Student: The surface to be covered is a mostly helical face of a DUF3077 domain-containing protein from Pseudomonadaceae, and the binder is a 64-residue minibinder.

Target: MPSGTTDSVPQALAAFNGLFTVRTDVTSGQLHDEAQLRQNAAVGMLHALSSASDLNTLENHLLLDCIMALRLLCSDAAALYAAACERSKAENLLQP

Starting binder: MSEEEKEEIKRILLELEMEILQEIIDNAAEGLADPDITPDFRKALEKTYAQATILLNKVKAKAN

Predicted complex (target, then binder):
């Protein structure tokens, strides 16, 4: 590569089975914010679930659905962090 | 659900919370090990690392 261009190929997101790419105009800060949003949602939901006084009234399949949603949020967040890191390196190459 | 089952589910949820927080820390540490990221991104990762570490320690104290 190239001494100074960062927009040659859209970046794939690792966690989505090759279904999505990151647009070339998205910044590392935007990717980080999206990752952090998902991480905070997952941790917050887990904290709420672990603090619930009536957890035993929740049907098992709903609890399993919540756990799956948490795992998806975390997997998405991990992919977004990786993409943000790669984008940050590309952005850094553009600085004089 | 018995009191035994309720306590087991709470234990599993705490373990999952610790696993997720550890993953957040590991991801931040991986990025921090990269010398080529921008200073602004490094600062964001340092904040994430510190905040997740504090929360993980708090959750570990509850699990005892």
């Amino acid at each position: 590569m190239p001494s100074g261009t960062t927009d040659s190929v859209p970046q794939a997101l690792a966690a989505f089975n090759g279904l999505f790419t990151v647009r070339t105009d998205v910044t590392s800060g935007q990717l980080h914010d999206e990752a952090q949003l998902r991480q905070n949602a997952a941790v917050g939901m887990l904290h709420a679930l672990s603090s619930a006084s009536d957890l035993n009234t929740l049907e098992n399949h709903l609890l399993l659905d919540c756990i799956m949603a948490l795992r998806l949020l975390c997997s998405d967040a991990a992919a977004l962090y990786a993409a943000a890191c790669e984008r940050s390196k590309a952005e850094n190459l553009l600085q004089p | 659900m018995s009191e035994e089952e309720k306590e087991e589910i709470k234990r599993i949820l705490l373990e999952l919370e610790m696993e997720i927080l550890q993953e957040i820390i590991d991801n931040a540490a991986e990025g921090l090990a990269d010398p080529d990221i921008t200073p602004d991104f490094r600062k964001a990762l340092e904040k994430t690392y510190a905040q997740a570490t504090i929360l993980l320690n708090k959750v570990k104290a509850k699990a005892n």

How do they fit together?

Tutor: The binder's first helix lies along a largely hydrophobic stretch that includes target V43, L46 and L49. Its loop meets target S88, K89 and N92, and its second helix begins against target H32, A84 and C85. All structures and outcomes here are computed, not measured.

Student: With that as the baseline, what about I to L at position 20 and L to V at position 21, in the first helix?

Tutor: The variant ranks about level, so neither substitution is kept. L20 adds target A42 and V43 to its existing neighbours L46 and C74, while V21 still meets target V43. Other contacts come and go, and these similar hydrophobic side chains seem to serve equally well.

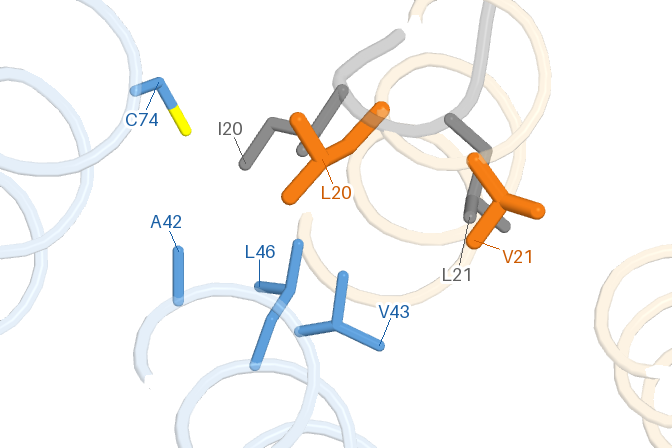
I to L at position 20 and L to V at position 21, with old side chains gray, new ones orange, and target A42, V43, L46 and C74 blue. Each close-up shows one of several predicted models, with close polar atoms joined by dashes; a bond that most other predictions lack is treated as absent in the text.

Student: And L to I at position 55, in the binder's second helix?

Tutor: The calculation has no real preference, and the baseline stays. Either side chain only grazes target V43, so its branching probably matters little.

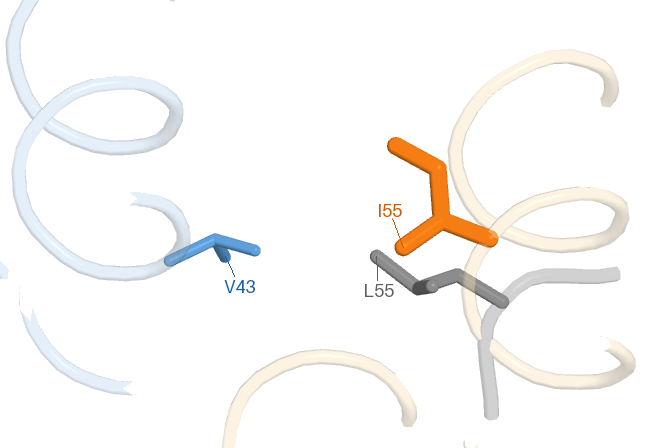
L to I at binder position 55, near target V43.

Student: What about N to M at position 27, in the first helix, with D to S at position 36, in the loop?

Tutor: The pair is comparable by the score and is set aside. N27 hardly reaches target A78, whereas methionine rests against both A78 and Y81. S36 preserves the contact with target K89 and the backbone hydrogen bond to N92, which needs no particular side chain.

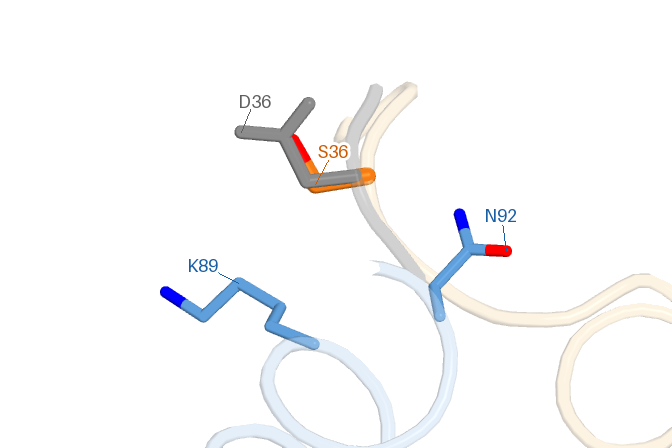
D to S at position 36, with target K89 and N92.

Student: How does I to E at position 24, in the first helix, fare?

Tutor: It ranks far higher and becomes the baseline. Isoleucine simply leans on target Q39, while glutamate contacts Q39 and Y81 and hydrogen bonds to both. The likely lesson is that their amide and hydroxyl groups suit a partner that accepts hydrogen bonds. Further contacts also appear along the first helix.

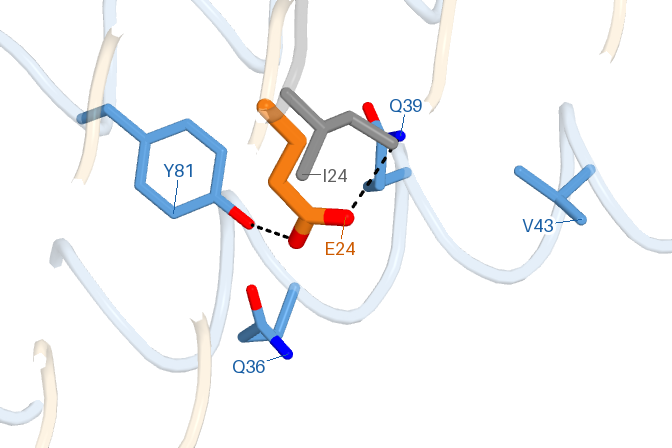
I to E at position 24, with target Q36, Q39, V43 and Y81.

Student: And E to R at position 46, in the second helix?

Tutor: Predicted binding is essentially unchanged, so glutamate stays. Neither residue makes lasting contact with the target, which may be why reversing the charge is tolerated.

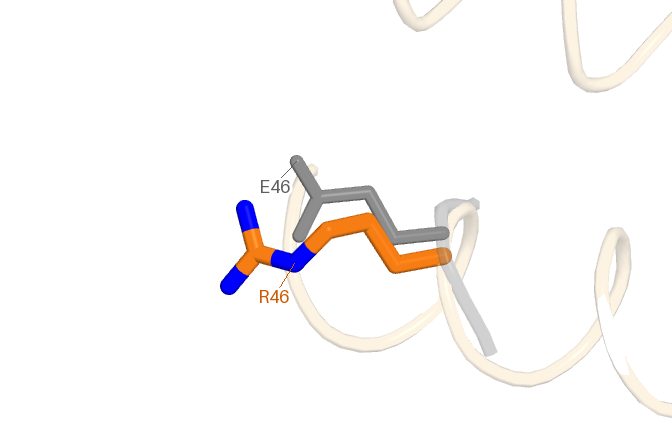
E to R at position 46, with no target residue close enough to draw.

Student: What happens with I to D at position 37, in the loop?

Tutor: It is strongly disfavored by the calculation and is dropped. Isoleucine sits against target S88, but the variant cannot be placed reliably, so its contacts are unknown. Plausibly, a charged group is costly where a nonpolar side chain lay against the target.

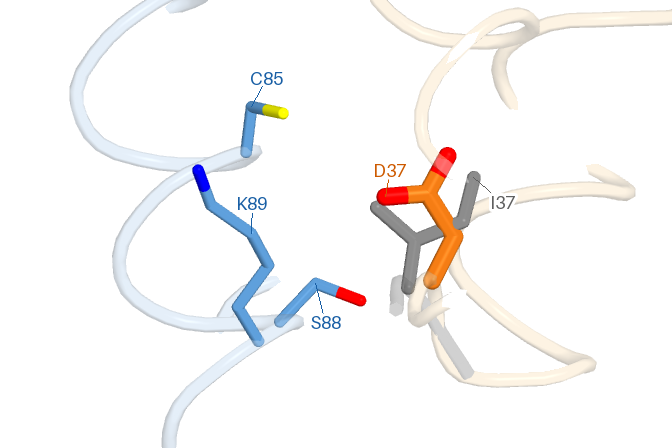
I to D at position 37, laid onto the earlier design's pose, with target C85, S88 and K89.

Student: What about K to E at position 6, early in the first helix?

Tutor: This variant is expected to be a stronger binder, and E6 joins E24 in the baseline. Lysine hydrogen bonds to the backbone of target S53; glutamate instead lies against target L55 and N56. It may fit there more comfortably, though the contacts alone don't explain the gain.

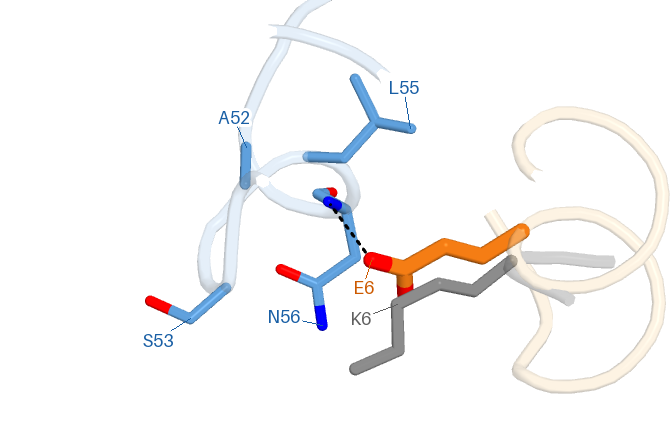
K to E at position 6, with target A52, S53, L55 and N56.

Student: And L to V at position 13, in the first helix, with F to D at position 41, in the second?

Tutor: That pair is far inferior by the score and is discarded. In the baseline, L13 touches target L46, L49 and S50, and F41 nestles among target H32, A84, C85 and S88. No dependable arrangement emerges for the variant. Shortening one hydrophobic side chain and making the other charged could both hurt, and their effects cannot be separated.

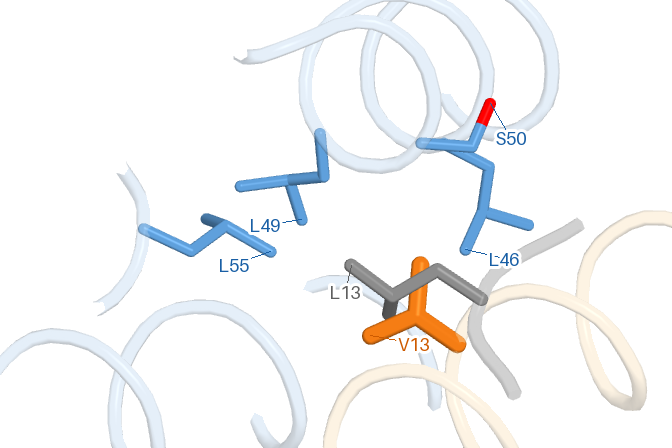
L to V at position 13, with target L46, L49, S50 and L55.

Student: How about E to Q at position 17, in the first helix, with F to I at position 41?

Tutor: The ranking hardly moves, and the baseline stands. Q17 keeps target L46 but loses V43 and H47, including the hydrogen bond to the histidine. I41 touches target S28 and S88, while binder I37 and A44 pick up target C85 and H32. Those neighbours may compensate for the missing ring.

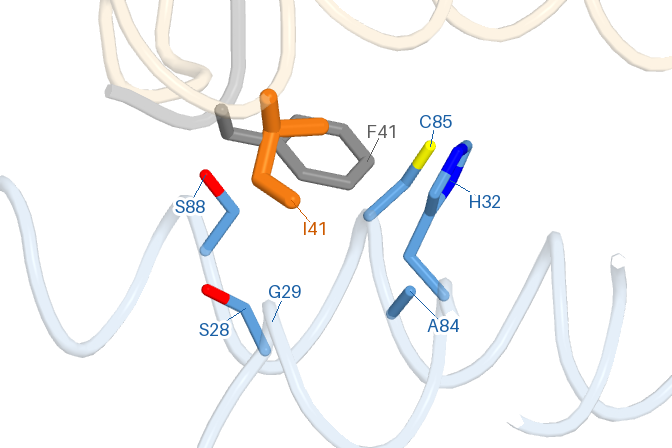
F to I at position 41, with target S28, G29, H32, A84, C85 and S88.

Student: What of K to R at position 10 and I to A at position 20, both in the first helix?

Tutor: Together they are superior by the score, and both are carried forward. Lysine hydrogen bonds to the backbone of target A52; arginine, with more donor groups, reaches the backbones of both S50 and A52. Alanine gives up target C74 but retains the backbone hydrogen bond to Q39. Binder L13 also shifts from target L46 to I67. Neither substitution can be credited alone.

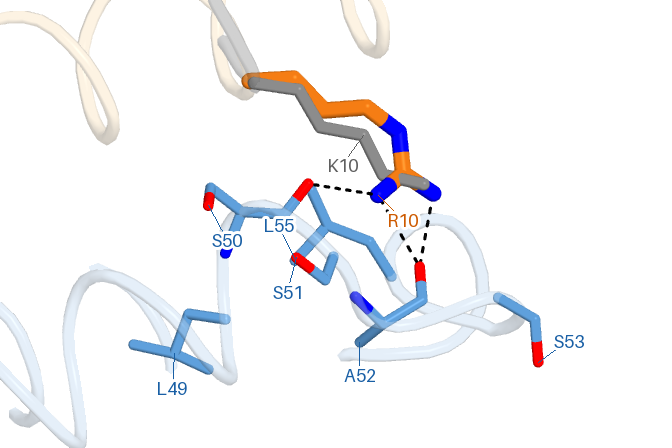
K to R at position 10, with target L49, S50, S51, A52, S53 and L55.

Student: And E to K at position 30, late in the first helix?

Tutor: It roughly ties with the baseline and is not adopted. Neither side chain engages the target steadily, so the interface probably feels little of the change in charge.

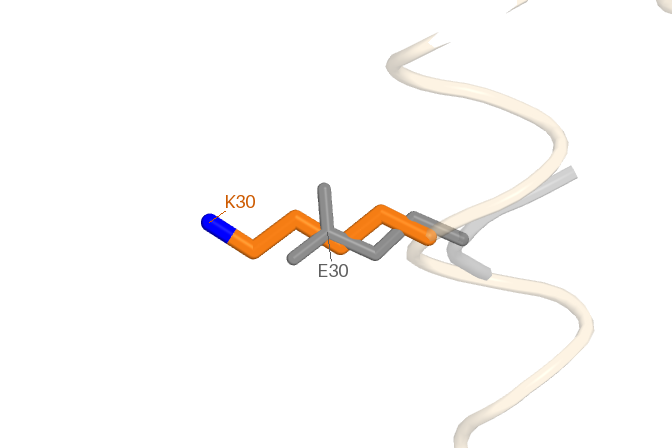
E to K at position 30, with no target residue within drawing range.

Student: What does F to W at position 41 do?

Tutor: A much weaker binder is predicted, so phenylalanine remains. Tryptophan still meets target H32, A84, C85 and S88, though not S28. However, binder I37 loses its contact with target S88, T38 loses a hydrogen bond to that serine, and E17 loses one to target H47. The larger ring may push the neighbouring loop out of place.

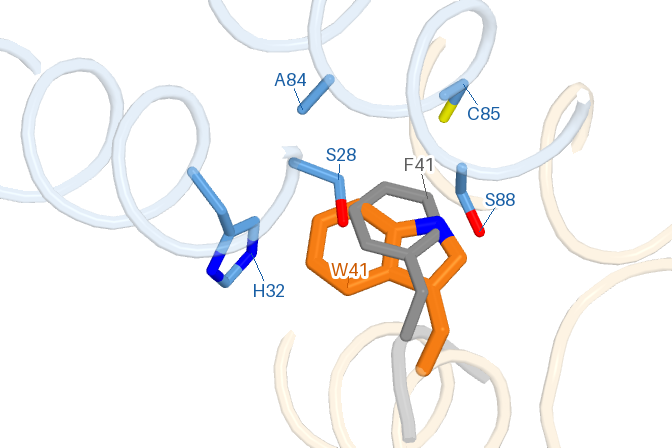
F to W at position 41, with target S28, H32, A84, C85 and S88.

Student: And L to F at position 13?

Tutor: It is neither favored nor disfavored, and leucine stays. The ring keeps target L49, S50 and I67 and adds target L55. Binder E6 gains hydrogen bonds, but R10 loses its bond to target S50 and its contact with target L55, and I9 leaves target L63. The gains and losses may cancel.

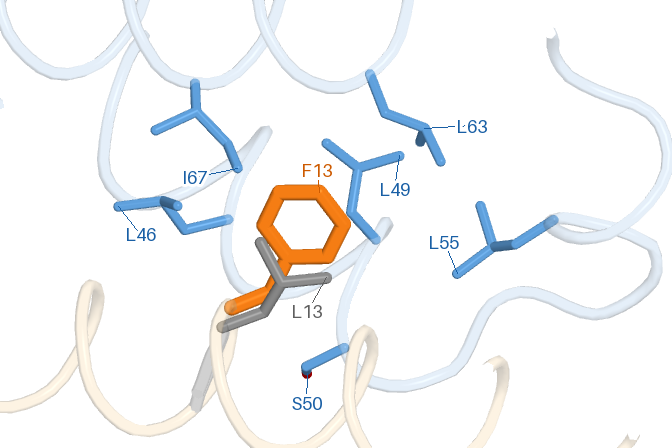
L to F at position 13, with target L46, L49, S50, L55, L63 and I67.

Student: How does E to R at position 24 fare?

Tutor: It ranks lower, so glutamate is retained. Arginine hydrogen bonds to target Q39 and N40, but the bond to target Y81 disappears, as does binder A20's backbone bond to Q39. Since isoleucine also lacks the Y81 bond, this spot seems to prefer an acceptor, and polarity alone appears insufficient.

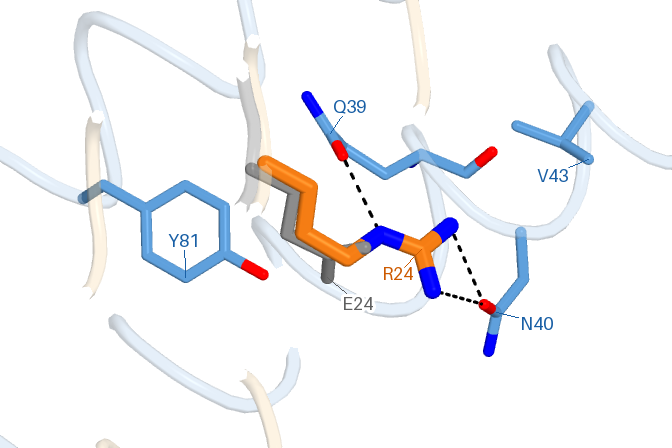
E to R at position 24, with target Q39, N40, V43 and Y81.

Student: What if L to F at position 13 comes with L to K at binder position 55?

Tutor: The result is on a par with the baseline, and neither is kept. F13 adds target L55 and L63, while binder I9 and R10 lose the same contacts as with F13 alone. K55 merely brushes target N40 instead of V43, consistent with a peripheral position.

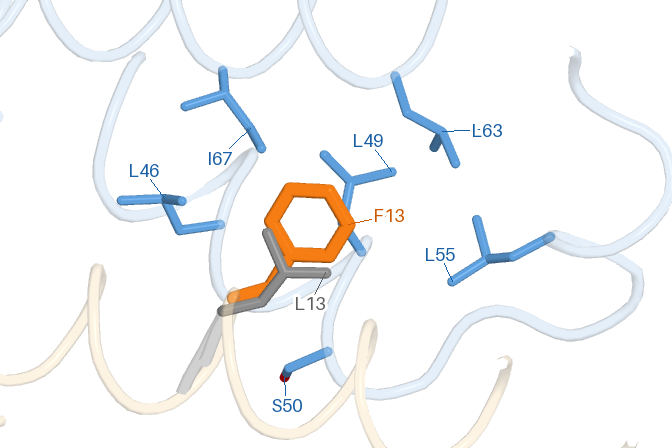
L to F at position 13 in the paired variant, with target L46, L49, S50, L55, L63 and I67.

Student: And A to V at position 28, in the first helix, with T to E at position 48, in the second?

Tutor: The calculation favors this variant, which becomes the baseline. Threonine hydrogen bonds to target H32; the longer glutamate bonds to both H32 and Y81 and rests against Q36. Valine just reaches target Y81, where alanine has no stable contact. Binder N27 also settles against target A78 and Y81, although E24 packs less against that tyrosine. E48's bridge is a plausible cause, but neither substitution appears alone.

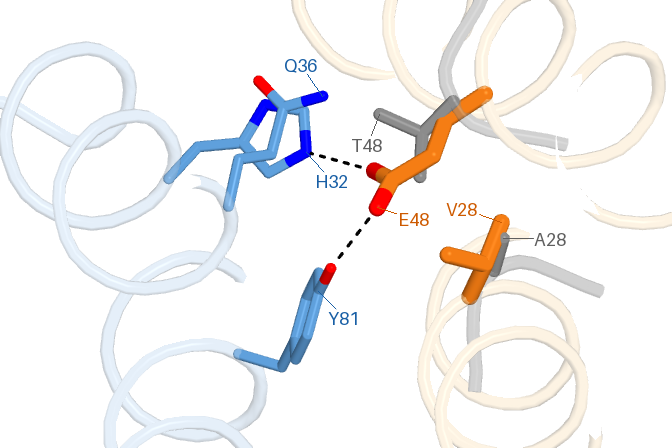
T to E at position 48 and A to V at position 28, with target H32, Q36 and Y81.

Student: Which design is best overall?

Tutor: That one, which ranks far higher than the start and has a confidently predicted interface. It carries E6, R10, A20, E24, V28 and E48.

Final binder: MSEEEEEEIRRILLELEMEALQEEIDNVAEGLADPDITPDFRKALEKEYAQATILLNKVKAKAN

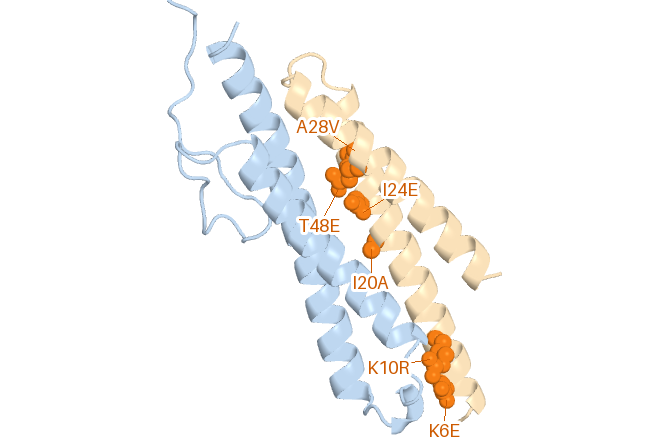
The final complex, with the target pale blue, the binder pale orange, and side chains that differ from the start as orange spheres.

Student: So what does this target want from a binder?

Tutor: The predictions favor hydrogen bond acceptors around target Y81, most clearly glutamate at binder position 24, and also glutamate at 48 alongside V28. In the first helix, hydrophobic I9, L13, L16 and L21 cover the target's nonpolar stretch. Glutamate is preferred to lysine at 6, and arginine at 10, bonding to the target's backbone, is favored together with alanine at 20.

In the binder's loop, D34 forms a salt bridge with target K89, while nonpolar I37 and hydrogen-bonding T38 hold target S88. Position 41 appears to need a hydrophobic side chain of limited size: phenylalanine, or isoleucine when paired with Q17.

The calculation disfavors aspartate at 37, tryptophan at 41, arginine at 24, and valine at 13 combined with aspartate at 41. The substitutions at binder positions 30, 46 and 55 make little predicted difference.